Designing a minibinder against a LexA family protein

The target is a LexA family protein from Bacilli, possibly a single domain of it: MPTNIIYPLGDNFERISIPLIGEIACGDPITAEENIEGYVEEIFEKPVPKGNLFALRCKGKSMEPTIHDGSIVTIREQPTVEDGEIAAVLVDGNNEATLKRVKHQGNLIMLMPDNKEFDPIILDKDNPGRIVGKAVHVSWSIK

The starting binder: RNFFFFVIGKTTFEKDGYTYVVAEDWKEDVFVIVEIDPDYNMDYLDEEFATEEEAEAFVRDNLIN

Here is the predicted structure of the unmutated complex.
């Protein structure tokens, strides 16, 4: 049986299996089994991000050039992010999280795309949403 | 259904490595408190408040005092 050489993982790195989340069924925790499409293996330089981690596949180009369409993005589950950070956000009426930079503006939350060809989404009482976590890592294949 | 419609991050307090976030639930018209431990585990506390100020006072008087 032919085998390729597999190099060992360096001492400062750790491999983590992270659930890849698709549609989030109404009423579910984010990582409920029915929401999991599979698992991705990610390698982190230690220390590994604390908290509950999940992954999303980025769909679309609204976060370019920062996050490319098709990228795997690791999210740390948390209820808030600081201004300028990229969050996974569930907007009312949607069952998939979207990725945007967050800006708090008075009593509104602005979801800012990095790609200027896309419009911001405004969260307010008439268009509510929930921050589900902070983006902490991104990976993609160059093709 | 209700956990999809929060707006998070009104006010944040810290003590002893814990973070407390006063969050507004826009669907239920209440304020709640999220407790975040040093390992980023979240716990939504049972208390609900009609105003942000009441929730903030509860944090100051009972959680970080």
């Amino acid at each position: 049986m032919p085998t390729n050489i597999i190099y060992p993982l360096g001492d400062n790195f750790e491999r983590i299996s992270i659930p890849l989340i698709g549609e989030i069924a109404c009423g579910d925790p984010i990582t409920a089994e029915e929401n999991i499409e599979g698992y991705v293996e990610e390698i982190f330089e230690k220390p590994v991000p604390k908290g509950n981690l999940f992954a999303l596949r980025c769909k679309g180009k609204s976060m370019e050039p920062t996050i490319h369409d098709g990228s795997i993005v690791t999210i740390r589950e948390q209820p808030t992010v600081e201004d300028g950070e990229i969050a996974a956000v569930l907007v009312d009426g949607n069952n998939e999280a979207t990725l945007k930079r967050v800006k708090h503006q008075g009593n509104l939350i602005m979801l800012m795309p990095d790609n200027k060809e896309f419009d911001p989404i405004i969260l307010d009482k008439d268009n509510p949403g929930r921050i589900v976590g902070k983006a902490v890592h991104v990976s993609w294949s160059i093709k | 259904r209700n956990f999809f419609f929060f707006v998070i991050g009104k006010t944040t307090f810290e003590k002893d490595g814990y973070t407390y976030v006063v969050a507004e639930d826009w669907k239920e018209d209440v304020f709640v408190i999220v407790e975040i431990d040093p390992d980023y585990n979240m716990d939504y506390l049972d208390e609900e408040f009609a105003t942000e100020e009441e929730a903030e006072a509860f944090v100051r008087d009972n959680l970080i005092n």

All structures and binding outcomes here are computed predictions, and none has been checked by experiment.

Round 1. How do the binder mutations Phe3Ile and Pro38Ser change binding to the target?

Result: They leave predicted binding about as it is. With or without these loop mutations, the binder cannot be placed reliably on the target, so there are no contacts to compare. The starting design stays.

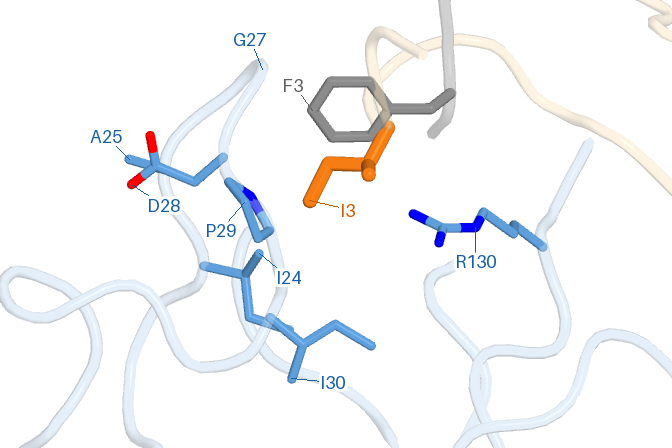
Phe3Ile near target Gly27, Asp28, Pro29 and Arg130, with the old side chain gray, the new one orange and target residues blue. Dashes in these pictures mark polar contacts in a single prediction; a bond that most other predictions lack is treated as absent in the text.

Round 2. Do Asn41Phe and Met42Tyr, in the fourth strand, leave the target more firmly bound?

Result: Yes, more firmly in the prediction. The binder now settles into a definite position, with Phe41 against target Gly51 and Asn52, and Tyr42 against target Glu77, Gln78 and Pro79. Aromatic rings plausibly offer broad surfaces for these stretches to rest on, though neither mutation is tested alone. Both are carried forward.

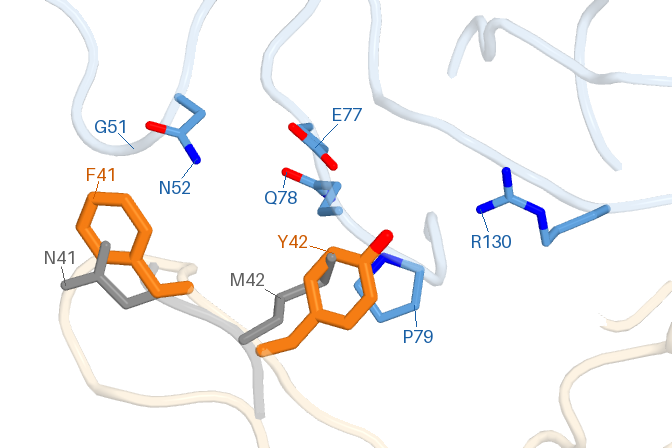
Asn41Phe and Met42Tyr with target Gly51, Asn52, Glu77, Gln78 and Pro79.

Round 3. Is the variant with Val34Gln and Asp39Trp worth pursuing?

Result: No, it is predicted to bind worse. Val34, in the third strand, lay against target Pro79, and loop residue Asp39 shared a backbone hydrogen bond with target Gly51. The variant has no reliable placement. Either a polar group beside the proline or a bulky ring in the loop could be responsible. Neither is kept.

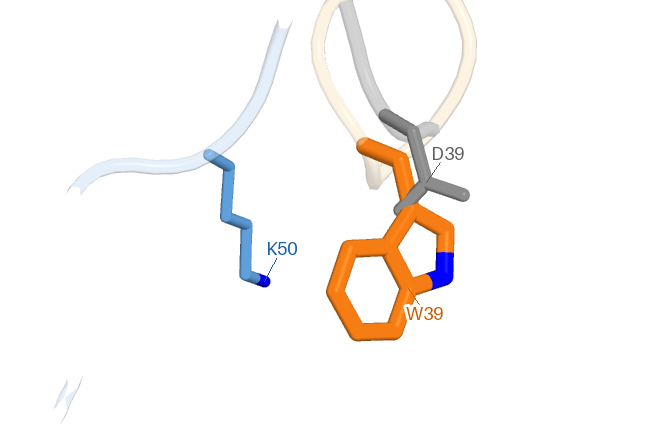
Asp39Trp with target Lys50.

Round 4. What do Lys10Glu and Tyr42Asn do to binding?

Result: They sharply erode predicted binding and are discarded. The binder's position again becomes uncertain. Lys10, in the first strand, had no lasting contact, so the likelier cause is the loss of the ring that covered target Glu77 through Pro79.

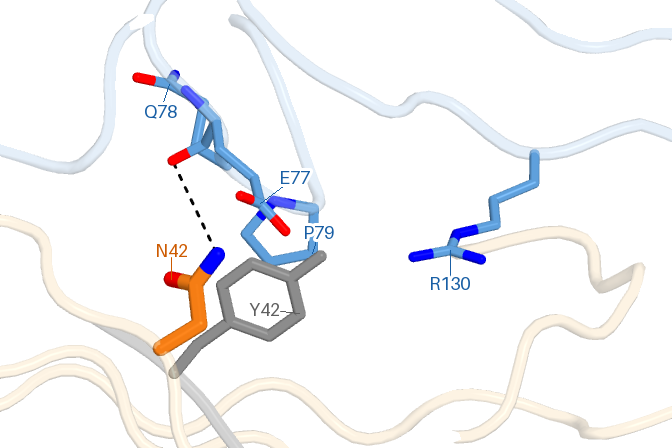
Tyr42Asn with target Glu77, Gln78 and Pro79.

Round 5. With Phe3Leu and Lys10Arg, is the target held more firmly than by the best design so far?

Result: No, the modelled hold is about as firm, and neither is adopted. Phe3 rested on target Gly27, Asp28, Pro29 and Arg130, whereas leucine only grazes Arg130. Arg10 brushes target His104 and Gly106. The ring at position 3 therefore seems dispensable.

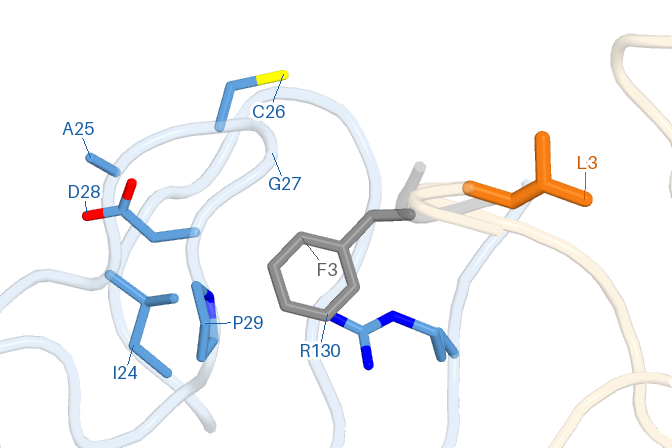
Phe3Leu with target Gly27, Asp28, Pro29 and Arg130.

Round 6. Are Phe6Trp and Val34Ile worth pursuing for binding?

Result: Yes, the variant is predicted to bind better, and both are kept. The contacts do not explain why. Loop residue Phe6 leaned on target Arg130, while tryptophan only skims Gly129 and Arg130. Ile34 meets target Pro79 as valine did.

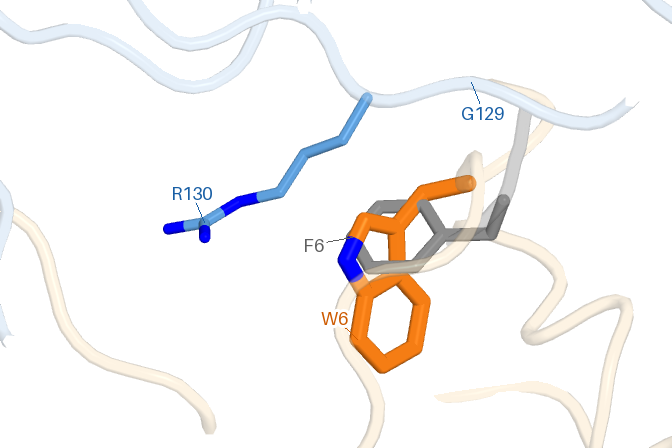
Phe6Trp with target Gly129 and Arg130.

Round 7. How does binding respond to Trp26Gln and Tyr40Phe?

Result: Computed binding weakens, so both are dropped. Loop residue Trp26 covered target Leu123, Asp124, Lys125 and Pro128, but glutamine scarcely reaches Lys125 and Pro128. Position 40 stays against target Arg76, and binder Val21 gains contact with target Thr80. Losing the large, mostly nonpolar indole ring is the likelier cost.

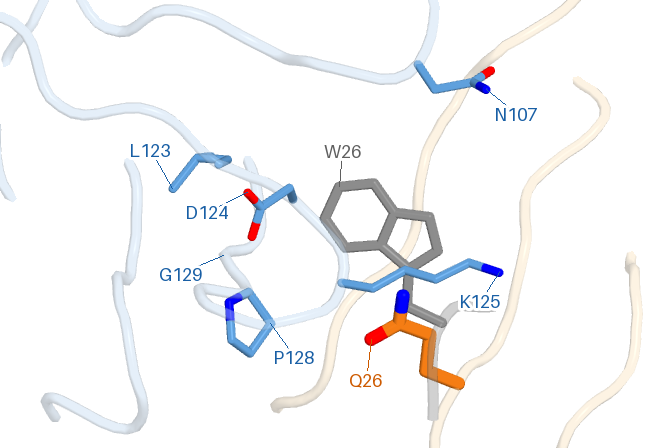
Trp26Gln with target Leu123, Asp124, Lys125 and Pro128.

Round 8. Do Phe5Tyr and Ile34Ala give a firmer grip?

Result: No, the predicted grip is much the same, and neither is retained. Loop position 5 goes from resting on target Arg130 to grazing it. Alanine still reaches target Pro79, and binder Val21 meets target Thr80. A small nonpolar side chain appears sufficient at position 34.

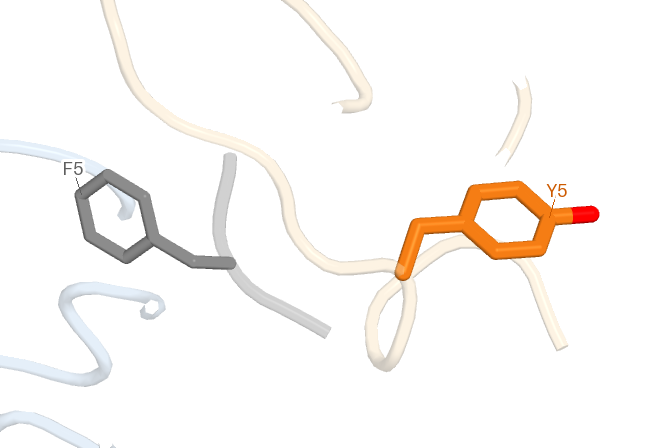
Phe5Tyr, with the old binder laid onto the new pose and no target residue close enough to draw.

Round 9. Is a design with Trp26Lys and Asp29Gln worth taking further?

Result: No, it is expected to bind worse and is set aside. Lys26 trades tryptophan's broad packing for a hydrogen bond to the backbone of target Lys125. Gln29, in the third strand, loses aspartate's salt bridge to that lysine. Together with round 7, this suggests that the patch favors a large ring over a flexible polar chain.

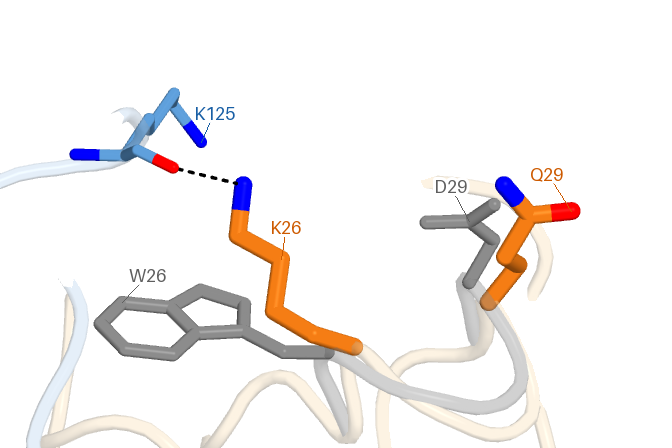
Trp26Lys and Asp29Gln with target Lys125, the old binder laid onto the new pose.

Round 10. What effect do Val7Ala and Tyr42Thr have on binding?

Result: They erode modelled binding and are not kept. Position 7, in the first strand, has no stable contact either way. Tyr42 hydrogen-bonded to target Glu77 and spanned Glu77 through Pro79, while threonine reaches only Pro79. It is probably too short for this surface.

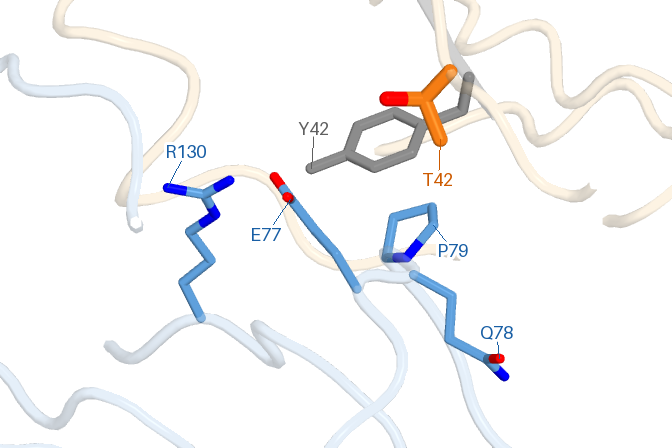
Tyr42Thr with target Glu77, Gln78 and Pro79.

Round 11. Is the target bound more firmly after Phe5Arg and Ile8Asn?

Result: Yes, more firmly by prediction, and both are carried forward. Ile8, in the first strand, had no lasting contact. Asparagine hydrogen-bonds to the backbone of target Gly106 and sits against Ile109. Binder Lys10 gains hydrogen bonds to target Gly106 and Asn107, and binder Trp6 settles onto target Arg130, which position 5 now only brushes. An amide suits exposed backbone, but either mutation may contribute.

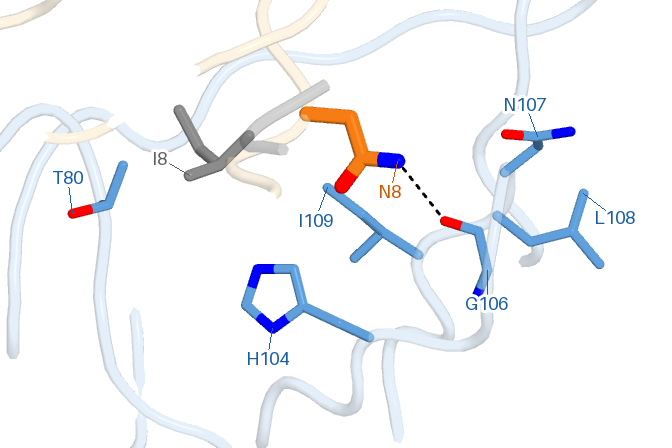
Ile8Asn with target Gly106, Asn107 and Ile109.

Round 12. Does the variant with Val21Asn and Ile36Leu merit pursuing?

Result: No, its predicted binding is worse, and it is dropped. Asn21, in the second strand, hydrogen-bonds to target Thr80, which valine hardly touched, and binder Tyr42 regains target Glu77. However, position 36 in the third strand loses target Pro79, while binder Trp6 and Tyr40 lose target Asp92 and Gln78, respectively. The lost packing apparently outweighs the new hydrogen bonds.

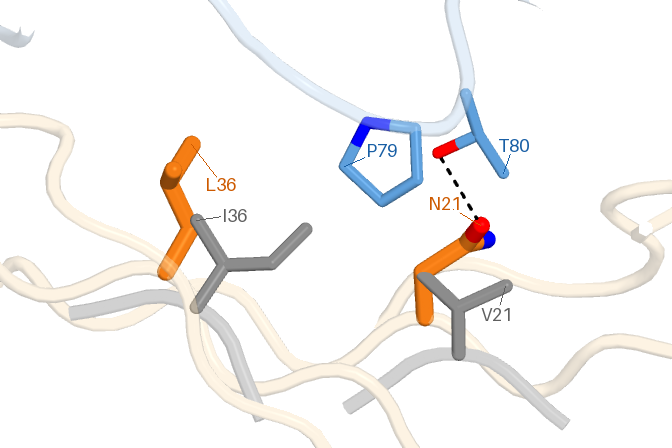
Val21Asn and Ile36Leu with target Pro79 and Thr80.

Round 13. How do Trp6Phe and Tyr42Ile alter binding?

Result: They greatly weaken predicted binding and are rejected. Phe6 keeps most of tryptophan's neighbors but loses target Val91, and Ile42 lies against target Glu77, Gln78 and Pro79. Binder Asn8 loses its hydrogen bond to target Gly106, and binder Tyr40 loses target Gln78. The local changes look modest for so large a drop, so these indirect losses may matter.

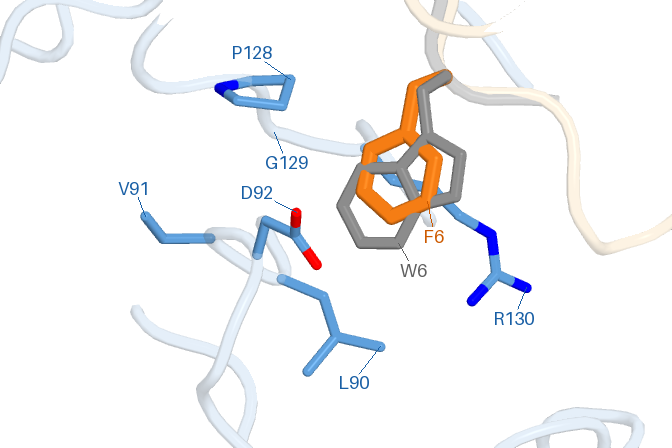
Trp6Phe with target Leu90, Val91, Asp92, Pro128, Gly129 and Arg130.

Round 14. Do Asp29Ser and Phe41Trp tighten the hold of the best design so far?

Result: No, the computed hold is about as firm, and neither is adopted. Serine gives up the salt bridge to target Lys125, Trp41 covers target Gly51 and Asn52 as phenylalanine did, and binder Tyr42 picks up target Glu77. Either ring seems acceptable at position 41.

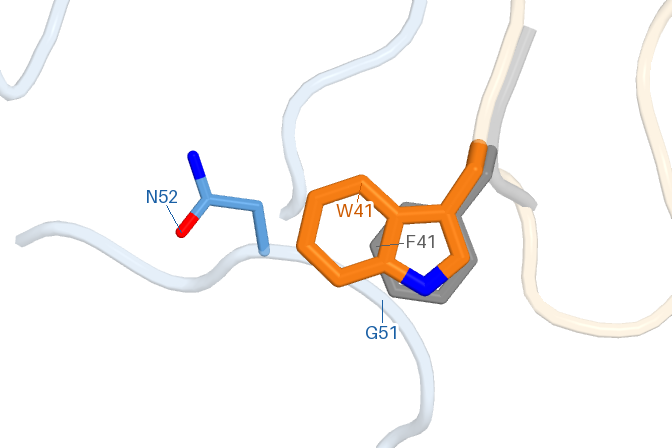
Phe41Trp with target Gly51 and Asn52.

Round 15. Are Phe4Leu and Asp29Gly worth keeping?

Result: Not for binding, which is predicted to be essentially unchanged, so both are left behind. Loop residue Phe4 touched target Gly27, Asp28, Pro29 and Arg130, while leucine retains only Gly27 and Arg130. The salt bridge to target Lys125 again disappears without evident cost, pointing to Trp26Lys as the main problem in round 9.

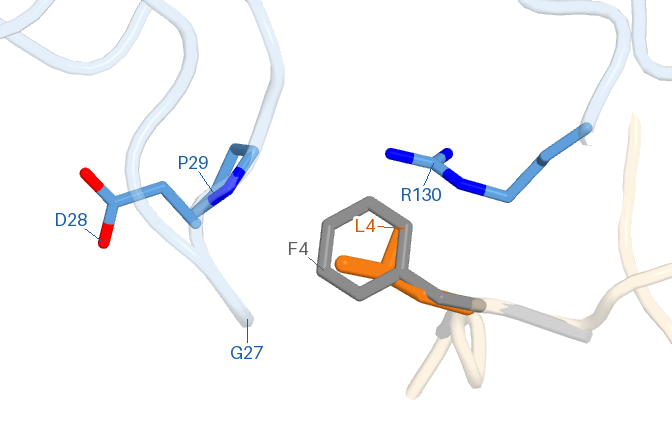
Phe4Leu with target Gly27, Asp28, Pro29 and Arg130.

Round 16. What happens to binding with Phe4Glu and Gly9Val?

Result: Predicted binding improves, and both are kept. Glu4 leaves target Gly27 through Pro29 but stays against Arg130, now forming a salt bridge with it. In the first strand, Gly9 only grazed target His104, whereas valine rests on target Thr80. Binder Trp6 also gains target Leu90. Charge pairing and added packing are both plausible causes.

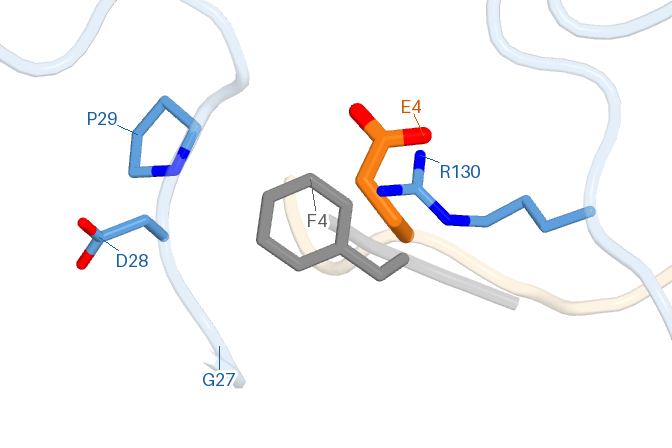
Phe4Glu with target Gly27, Asp28, Pro29 and Arg130.

The best design overall comes from round 16 and is predicted to bind far better than the start, with a confidently modelled interface. It carries Phe4Glu, Phe5Arg, Phe6Trp, Ile8Asn, Gly9Val, Val34Ile, Asn41Phe and Met42Tyr.

Its sequence: RNFERWVNVKTTFEKDGYTYVVAEDWKEDVFVIIEIDPDYFYDYLDEEFATEEEAEAFVRDNLIN

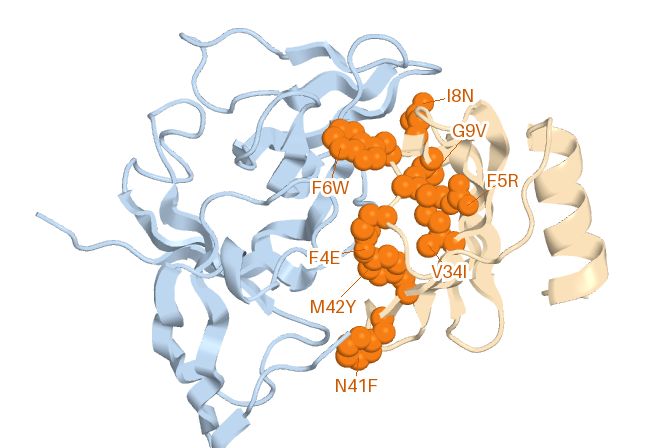
The final complex, with the target pale blue, the binder pale orange and side chains that differ from the start as orange spheres.

What does this target want from a binder? Since the mutations come in pairs, individual roles are inferred. The predictions chiefly favor large aromatic side chains: Trp6 against target Leu90 through Asp92 and Pro128 through Arg130, Trp26 against target Ile109, Leu123 through Lys125 and Pro128, phenylalanine or tryptophan at 41 against target Gly51 and Asn52, and Tyr42 against target Gln78 and Pro79.

Around these, they favor nonpolar side chains at binder positions 9, 34 and 36, near target Pro79 and Thr80. They also favor matched polar partners: Glu4 for target Arg130, Asn8 and Lys10 for target Gly106 and Asn107, and Asp39 for target Lys50 and Gly51. Binder positions 3 and 29 appear tolerant.

The predictions argue against flexible polar residues at 26, nonaromatic residues at 42, and the pairs Val34Gln with Asp39Trp, Val21Asn with Ile36Leu, and Trp6Phe with Tyr42Ile. Where a variant trades established packing for a new hydrogen bond, as in rounds 9 and 12, predicted binding falls.